Substitutions in a minibinder against an HTH LytTR-type domain

The target, from a Spirosomataceae HTH LytTR-type domain-containing protein: MKSMETIKLGGRMVAQPHDLIALKADMNYTTIIFRNGTRKIVATTLKKLEQRLEPFGFYRTHKNAMVNVDDVKGLVRRGNCVSVTLKNKQQFEVSRRRLEALEVLLQK

The starting binder, 75 residues long: DEEDLDEEEFYATMKDLFKKARSKARAAYFDENGGTGTVIDKNGNELTIIYDKDKDSPKSRRIFARFVKRVLRRL

The two are predicted to dock like this:
């Protein structure tokens, strides 16, 4: 069931959460990655965007990354490091503190 | 070390950066009214870079200009 609600991204931009697949912090900015391949870079912090997106099935995997759980294909382990791979084939870091809860979310 | 930018220096810098980026992209432009830069890269992917006009200051302009230069260099 897709929500028609929008959330604020910053700079007067809004988006429907189901259009977003991942967000990545870079310096003082957040890159917002859309399902259609478009990217938008805003000054809004990942922390603020997490608060707005958390009700819509997004999960903060790392201090610098947040993903739409519906778009996760799997986990990749390299030594002590874990990443998620998304449908768009991008990979994002998963911190140790966040891994257990993410694995529970993905069991379904 | 880059200096803080007044409004005229800022927009001249943005215009120059996006103009130079056109050699690496299908399109690149900066809309001064909206504070929005847009790039269509050589693969056809759209990138939009948004300046926060609500927190506009000479320092925020310098930081933004540095960031935009980094992003456009990596096209």
């Amino acid at each position: 069931m897709k929500s028609m609600e929008t959330i604020k991204l910053g700079g007067r931009m809004v988006a429907q959460p189901h259009d977003l697949i991942a967000l990545k912090a870079d310096m003082n900015y957040t890159t917002i990655i859309f399902r259609n391949g478009t990217r938008k870079i805003v000054a809004t912090t990942l922390k603020k965007l997490e608060q707005r997106l958390e009700p819509f099935g997004f999960y903060r995997t790392h201090k610098n990354a947040m993903v739409n759980v519906d778009d996760v294909k799997g986990l990749v382990r390299r030594g002590n490091c874990v990443s998620v791979t998304l449908k768009n084939k991008q990979q994002f870091e998963v911190s140790r503190r966040r891994l257990e809860a993410l694995e529970v979310l993905l069991q379904k | 070390d880059e200096e803080d930018l007044d409004e005229e220096e800022f927009y001249a810098t943005m215009k120059d950066l996006f103009k130079k980026a056109r050699s690496k992209a299908r399109a690149a432009y900066f809309d001064e009214n909206g504070g929005t830069g847009t790039v269509i890269d050589k693969n056809g992917n759209e990138l939009t870079i948004i300046y926060d006009k609500d927190k506009d200051s000479p320092k925020s302009r310098r930081i933004f200009a540095r960031f935009v230069k980094r992003v456009l260099r990596r096209l």

The site centers on the target's strand residues R39 to V42, with G11 to M13 and D26 to Y29 alongside. The binder's third strand pairs with target R39 and I41 through backbone hydrogen bonds, while its second helix lies over target D26, M27, Y29 and I41. All structures and outcomes here are computed, and none has been tested by experiment. Each trial modifies the incumbent, meaning the best design so far, and is compared with it.

Trial 1 is E2D, at a binder loop residue with no lasting target contact. It is predicted to be neutral, so the starting design stays. The aspartate makes no contact either, and shortening an acid away from the interface probably changes little.

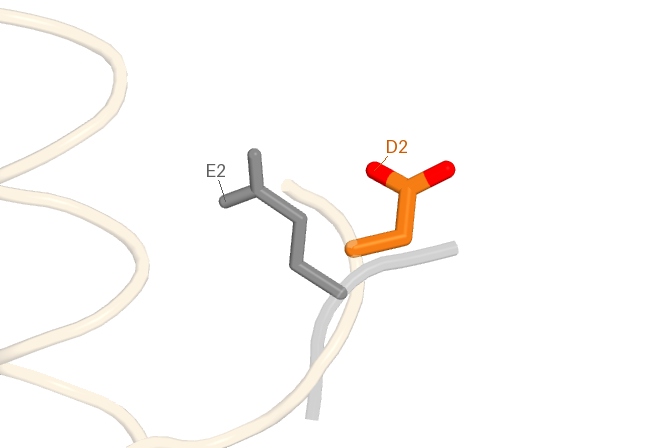
Binder E2D, with the old side chain gray and the new one orange; target residues, blue in the close-ups, are too distant to appear here. In every panel, a dashed line is a polar contact in that particular model; the text goes by what most predictions agree on, which may be fewer bonds.

Trial 2 combines L47Y and F64L. Binder L47, in the third strand, rests against target R39 and I41, and F64, in the second helix, against target Y29. Predicted affinity is far lower. The variant cannot be placed reliably on the target. Crowding by the tyrosine or loss of the aromatic at 64 could be responsible.

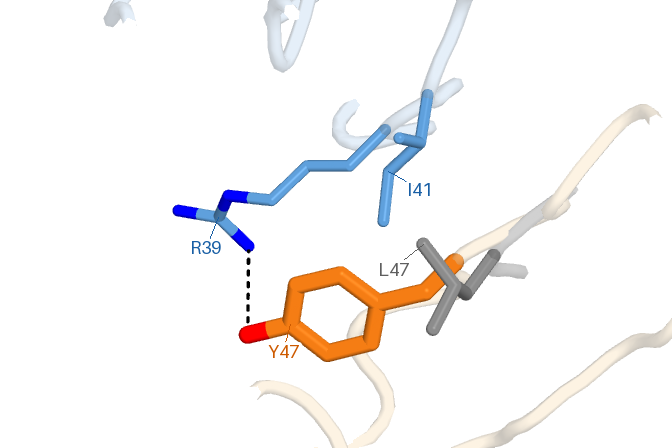
Binder L47Y with target R39 and I41.

Trial 3 makes L47I alone, at the leucine touching target R39 and I41. Predicted affinity is about unchanged, and leucine stays. Isoleucine keeps the contact with R39 but loses I41, which suggests some tolerance for a hydrophobic residue of the same size.

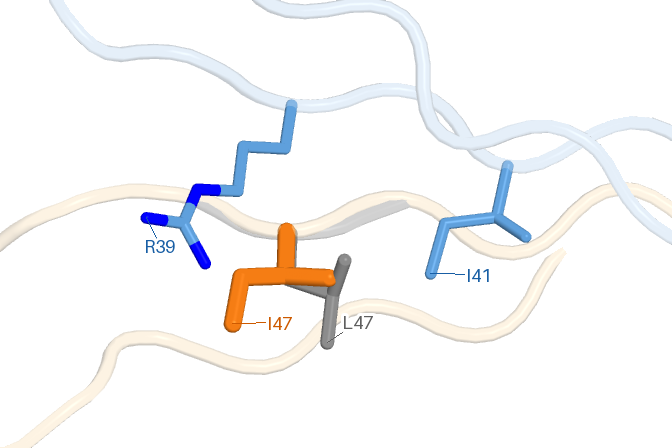
Binder L47I with target R39 and I41.

Trial 4 is D41T, in the binder's second strand, where the aspartate has no steady target partner. The substitution is expected to hurt. The binding arrangement becomes uncertain, and no lost contact explains why. Removing a negative charge near target R39 is one possibility.

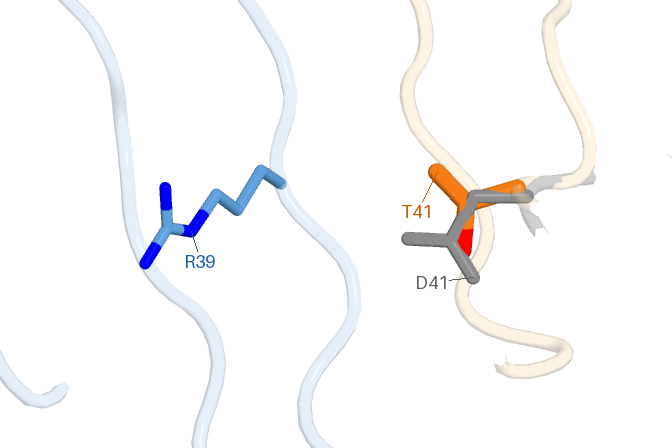
Binder D41T with target R39.

Trial 5 is F67W. This phenylalanine in the binder's second helix sits against target D26, Y29 and I41. The predicted effect is strongly negative. No dependable binding geometry emerges, perhaps because the fused rings of tryptophan are too wide for the space among those residues.

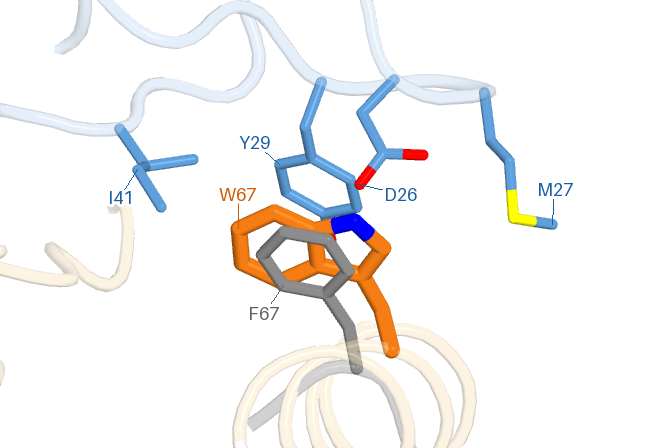
Binder F67W with target D26, M27, Y29 and I41.

Trial 6 is I49Y, replacing a residue of the binder's third strand that leans on target I41. It is predicted to be highly deleterious, and the variant has no well-defined placement. A compact, branched side chain suits both a strand and an isoleucine partner, whereas tyrosine may force the surfaces apart.

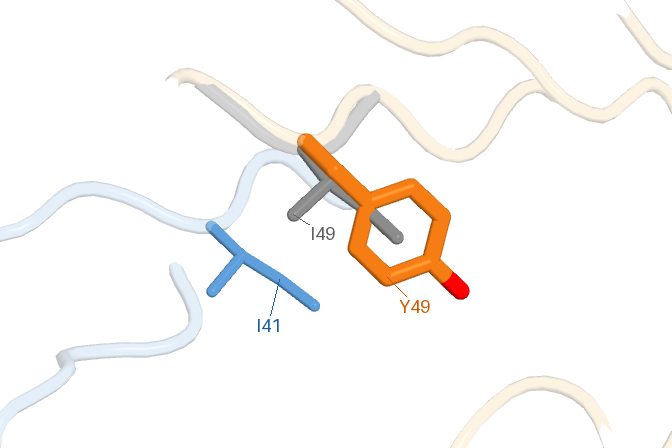
Binder I49Y with target I41.

Trial 7 is F67Y, again at the ring that meets target D26, Y29 and I41. It is predicted to be beneficial and becomes the incumbent. Tyrosine keeps Y29 and I41, reaches target M27 and forms a hydrogen bond with D26. The likely advantage is a polar tip for the carboxylate without the extra width of tryptophan.

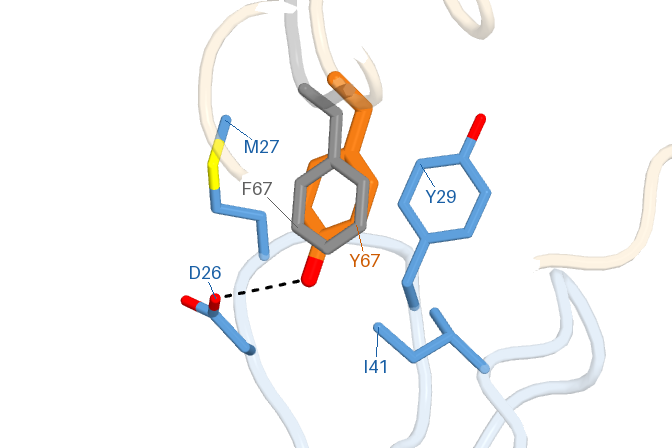
Binder F67Y with target D26, M27, Y29 and I41.

Trial 8 pairs L47P with F64K, changing the binder leucine against target R39 and I41 and the ring against target Y29. The pair is expected to hurt badly, and no credible complex results. Proline lacks a backbone NH and tends to distort strands, while lysine puts a charge where a ring was. Either could account for the loss.

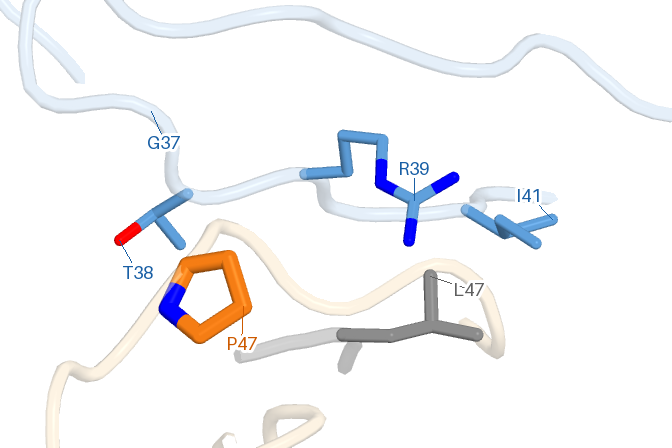
Binder L47P, superimposed on the earlier design's pose, with target G37, T38, R39 and I41.

Trial 9 is T48K. Binder T48, in the third strand, makes backbone hydrogen bonds to target R39 and I41. Predicted affinity is lower. Those bonds survive, the lysine lies against target K40, and binder D41 gains a salt bridge to target R39. Repulsion between the neighboring lysines may outweigh the added contacts.

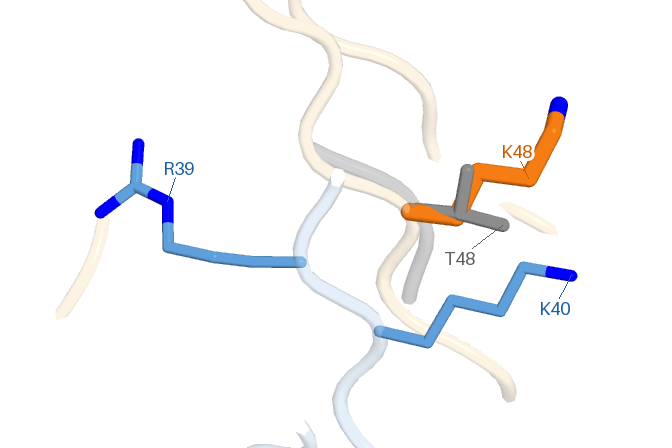
Binder T48K with target R39 and K40.

Trial 10 puts T48W at the same position, whose backbone pairs with target R39 and I41. The predicted effect is negative and large. With no reliable model of the complex, I can only suggest that a bulky, rigid side chain obstructs the close approach of the strands.

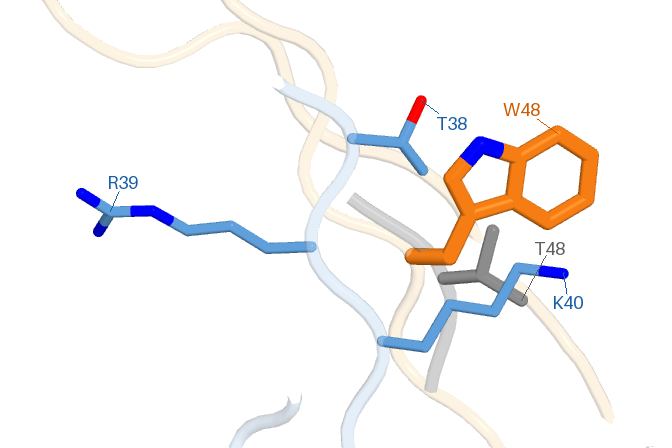
Binder T48W with target T38, R39 and K40.

Trial 11 combines I49T and D52E. Binder I49 contacts target I41, and D52, in the following loop, only grazes target G11. Predicted affinity is much lower, and the binder's position is unresolved. Threonine offers I41 less hydrophobic surface, but the longer acid at 52 may also contribute.

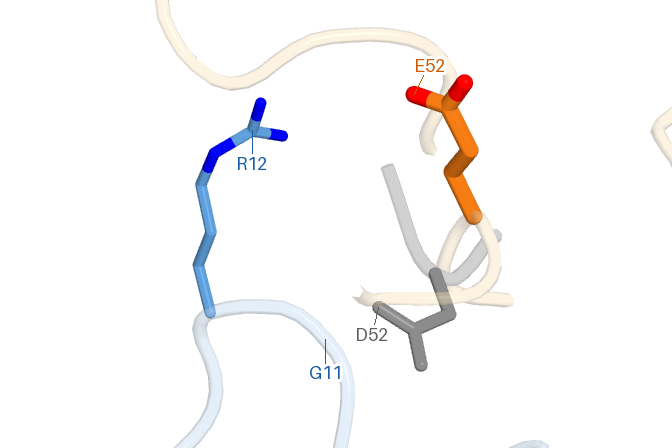
Binder D52E with target G11 and R12.

Trial 12 makes T48D and R70F. Binder T48 pairs with target R39 and I41, while R70, in the second helix, forms a salt bridge with target D26 and touches M27. Together they are predicted to be severely deleterious, leaving no trustworthy placement. Aspartate is a poor strand former and phenylalanine cannot make the salt bridge, so both are suspects.

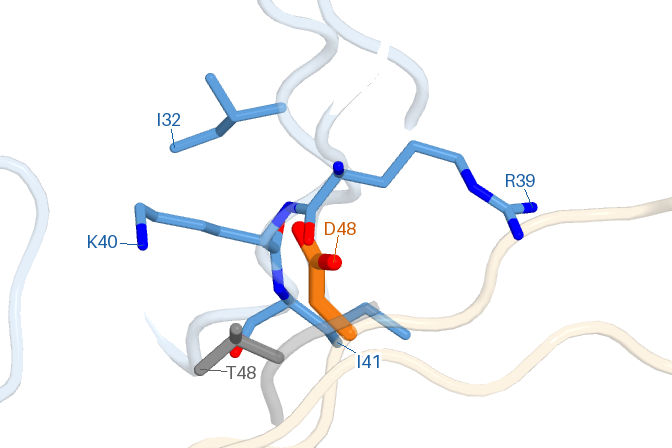
Binder T48D, superimposed on the earlier design's pose, with target I32, R39, K40 and I41.

Trial 13 is E46R, at a residue of the binder's third strand whose backbone bonds to target R39. The predicted effect is neutral, so it is not kept. Arginine preserves that bond and touches target T38, and binder R74 picks up a salt bridge to target D26. The charge reversal is probably tolerated because the backbone does the main work here.

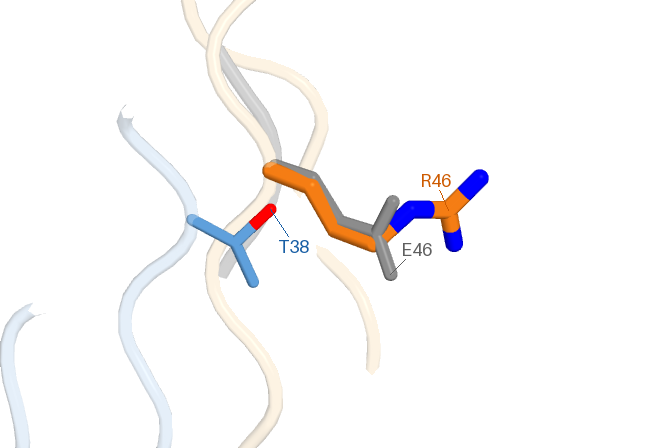
Binder E46R with target T38.

Trial 14 is N33E, at a binder loop residue without a steady target contact. Predicted affinity is far higher, making this the incumbent. E33 has no direct partner either. Elsewhere, binder R74 bridges to target D26 and binder F64 loosens its contact with target Y29. These contacts do not explain the gain, since the same bridge appeared in neutral trial 13. Attraction to the positively charged target or an effect on the binder's fold is possible.

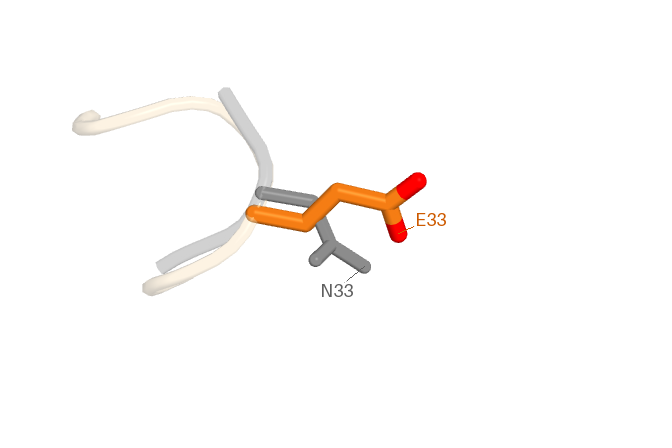
Binder N33E, with no target residue near enough to draw.

Trial 15 is T48M, at the threonine whose backbone bonds to target R39 and I41. It is expected to help and is carried forward. Methionine keeps the pairing and lies along target K40, while binder E46 gains a hydrogen bond to target T38. A flexible, uncharged chain can plausibly cover the hydrocarbon part of K40 without the repulsion of lysine or the bulk of tryptophan.

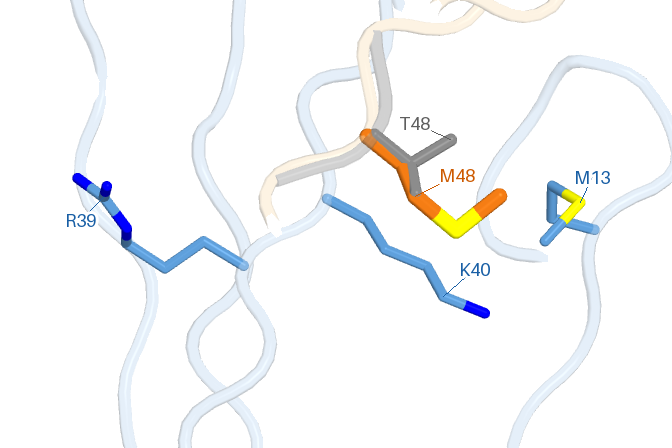
Binder T48M with target M13, R39 and K40.

Trial 16 combines F64A and Y67F. Binder F64 now only brushes target Y29, while Y67 hydrogen-bonds to target D26 and contacts M27, Y29 and I41. The predicted effect is strongly negative. The binder shifts, neither new residue holds a steady contact, and binder V71 loses target I41. Phenylalanine at 67 sat at the interface in the starting design, so the missing hydroxyl may not be the whole story; F64 could help support the helix.

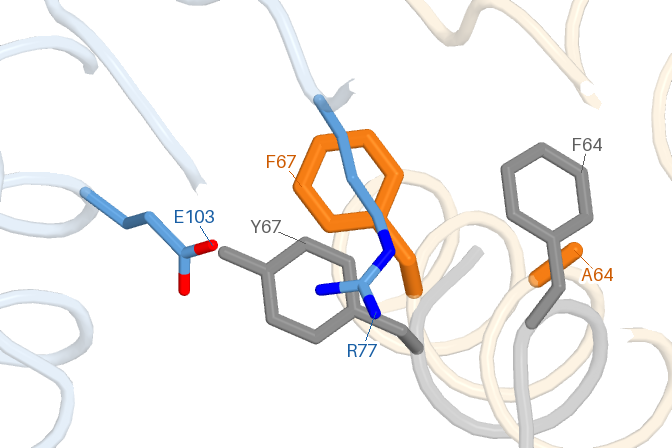
Binder Y67F and F64A, with the old binder superimposed on the variant's pose, and target R77 and E103.

Trial 17 is D54N, in a binder loop where the aspartate forms a salt bridge with target R12. It is predicted to be deleterious. Asparagine finds no steady partner, and binder I50 loses contact with target G11. As the two side chains are similar in size, the charge is probably what holds this edge in place.

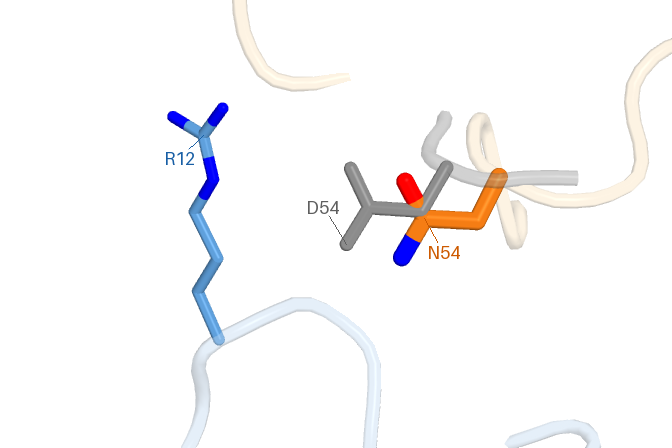
Binder D54N with target R12.

Trial 18 makes D41E and I63N. Binder D41 has no lasting target contact, and I63, in the second helix, lightly touches target Y29. Predicted affinity is higher, and both substitutions enter the incumbent. E41 forms a salt bridge with target R39, while N63 still only skims Y29. The longer reach of glutamate is an appealing explanation and fits the D41T result, but neither substitution is tested alone.

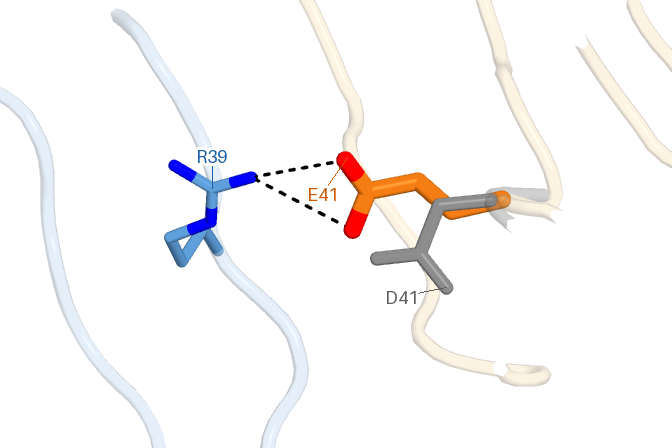
Binder D41E with target R39.

Trial 19 pairs E46N with L47Y. Binder E46 hydrogen-bonds to target T38 and to the backbone of target R39, and L47 rests on target R39 and I41. The pair is expected to hurt greatly. N46 hardly reaches R39, and Y47 keeps R39 but loses I41. Also gone are the bridge from binder E41 to target R39 and the contacts of binder I50 with target K40 and binder Y67 with target M27. The tyrosine may disturb the strand pairing, though both trials containing it include another substitution.

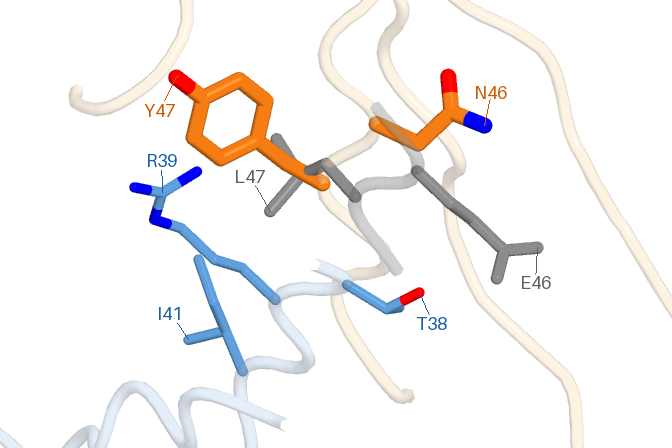
Binder E46N and L47Y with target T38, R39 and I41.

The best design overall comes from trial 18 and carries N33E, D41E, T48M, I63N and F67Y. Its interface is modelled with confidence, and its predicted affinity is far above that of the starting design.

Its sequence: DEEDLDEEEFYATMKDLFKKARSKARAAYFDEEGGTGTVIEKNGNELMIIYDKDKDSPKSRRNFARYVKRVLRRL

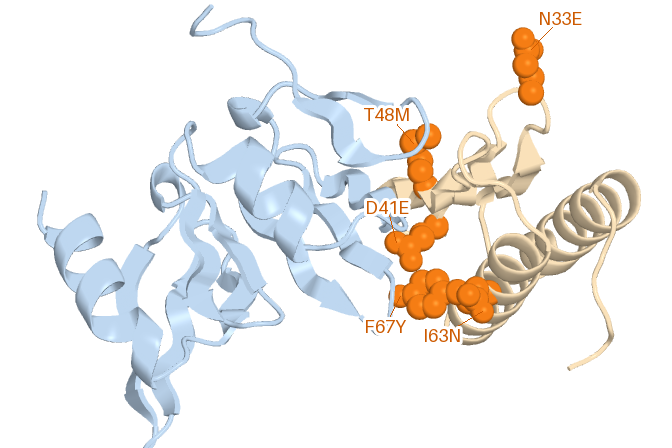
The final complex, with the target pale blue, the binder pale orange and the side chains that differ from the start as orange spheres.

The predictions favor a binder whose strand at 46 to 50 pairs with the backbone of target R39 and I41. That strand does best with leucine or isoleucine at 47, isoleucine at 49 against target I41, and flexible, uncharged methionine at 48 along target K40. Binder I50, never varied, covers target G11, M13 and V42. On the helix, the predictions favor tyrosine at 67, which serves both target D26 and the nearby hydrophobic surface. Binder R70 adds a salt bridge to D26 and V71 touches target I41, while F64 is worth retaining, although it is only changed in combinations.

Around this core, the predictions favor acids on the binder: at 54 for target R12, probably at 41 for target R39, and at 33 for reasons the contacts leave open. They argue against tryptophan at 48 or 67, tyrosine at 49 and lysine at 48, and, less certainly, against tyrosine or proline at 47.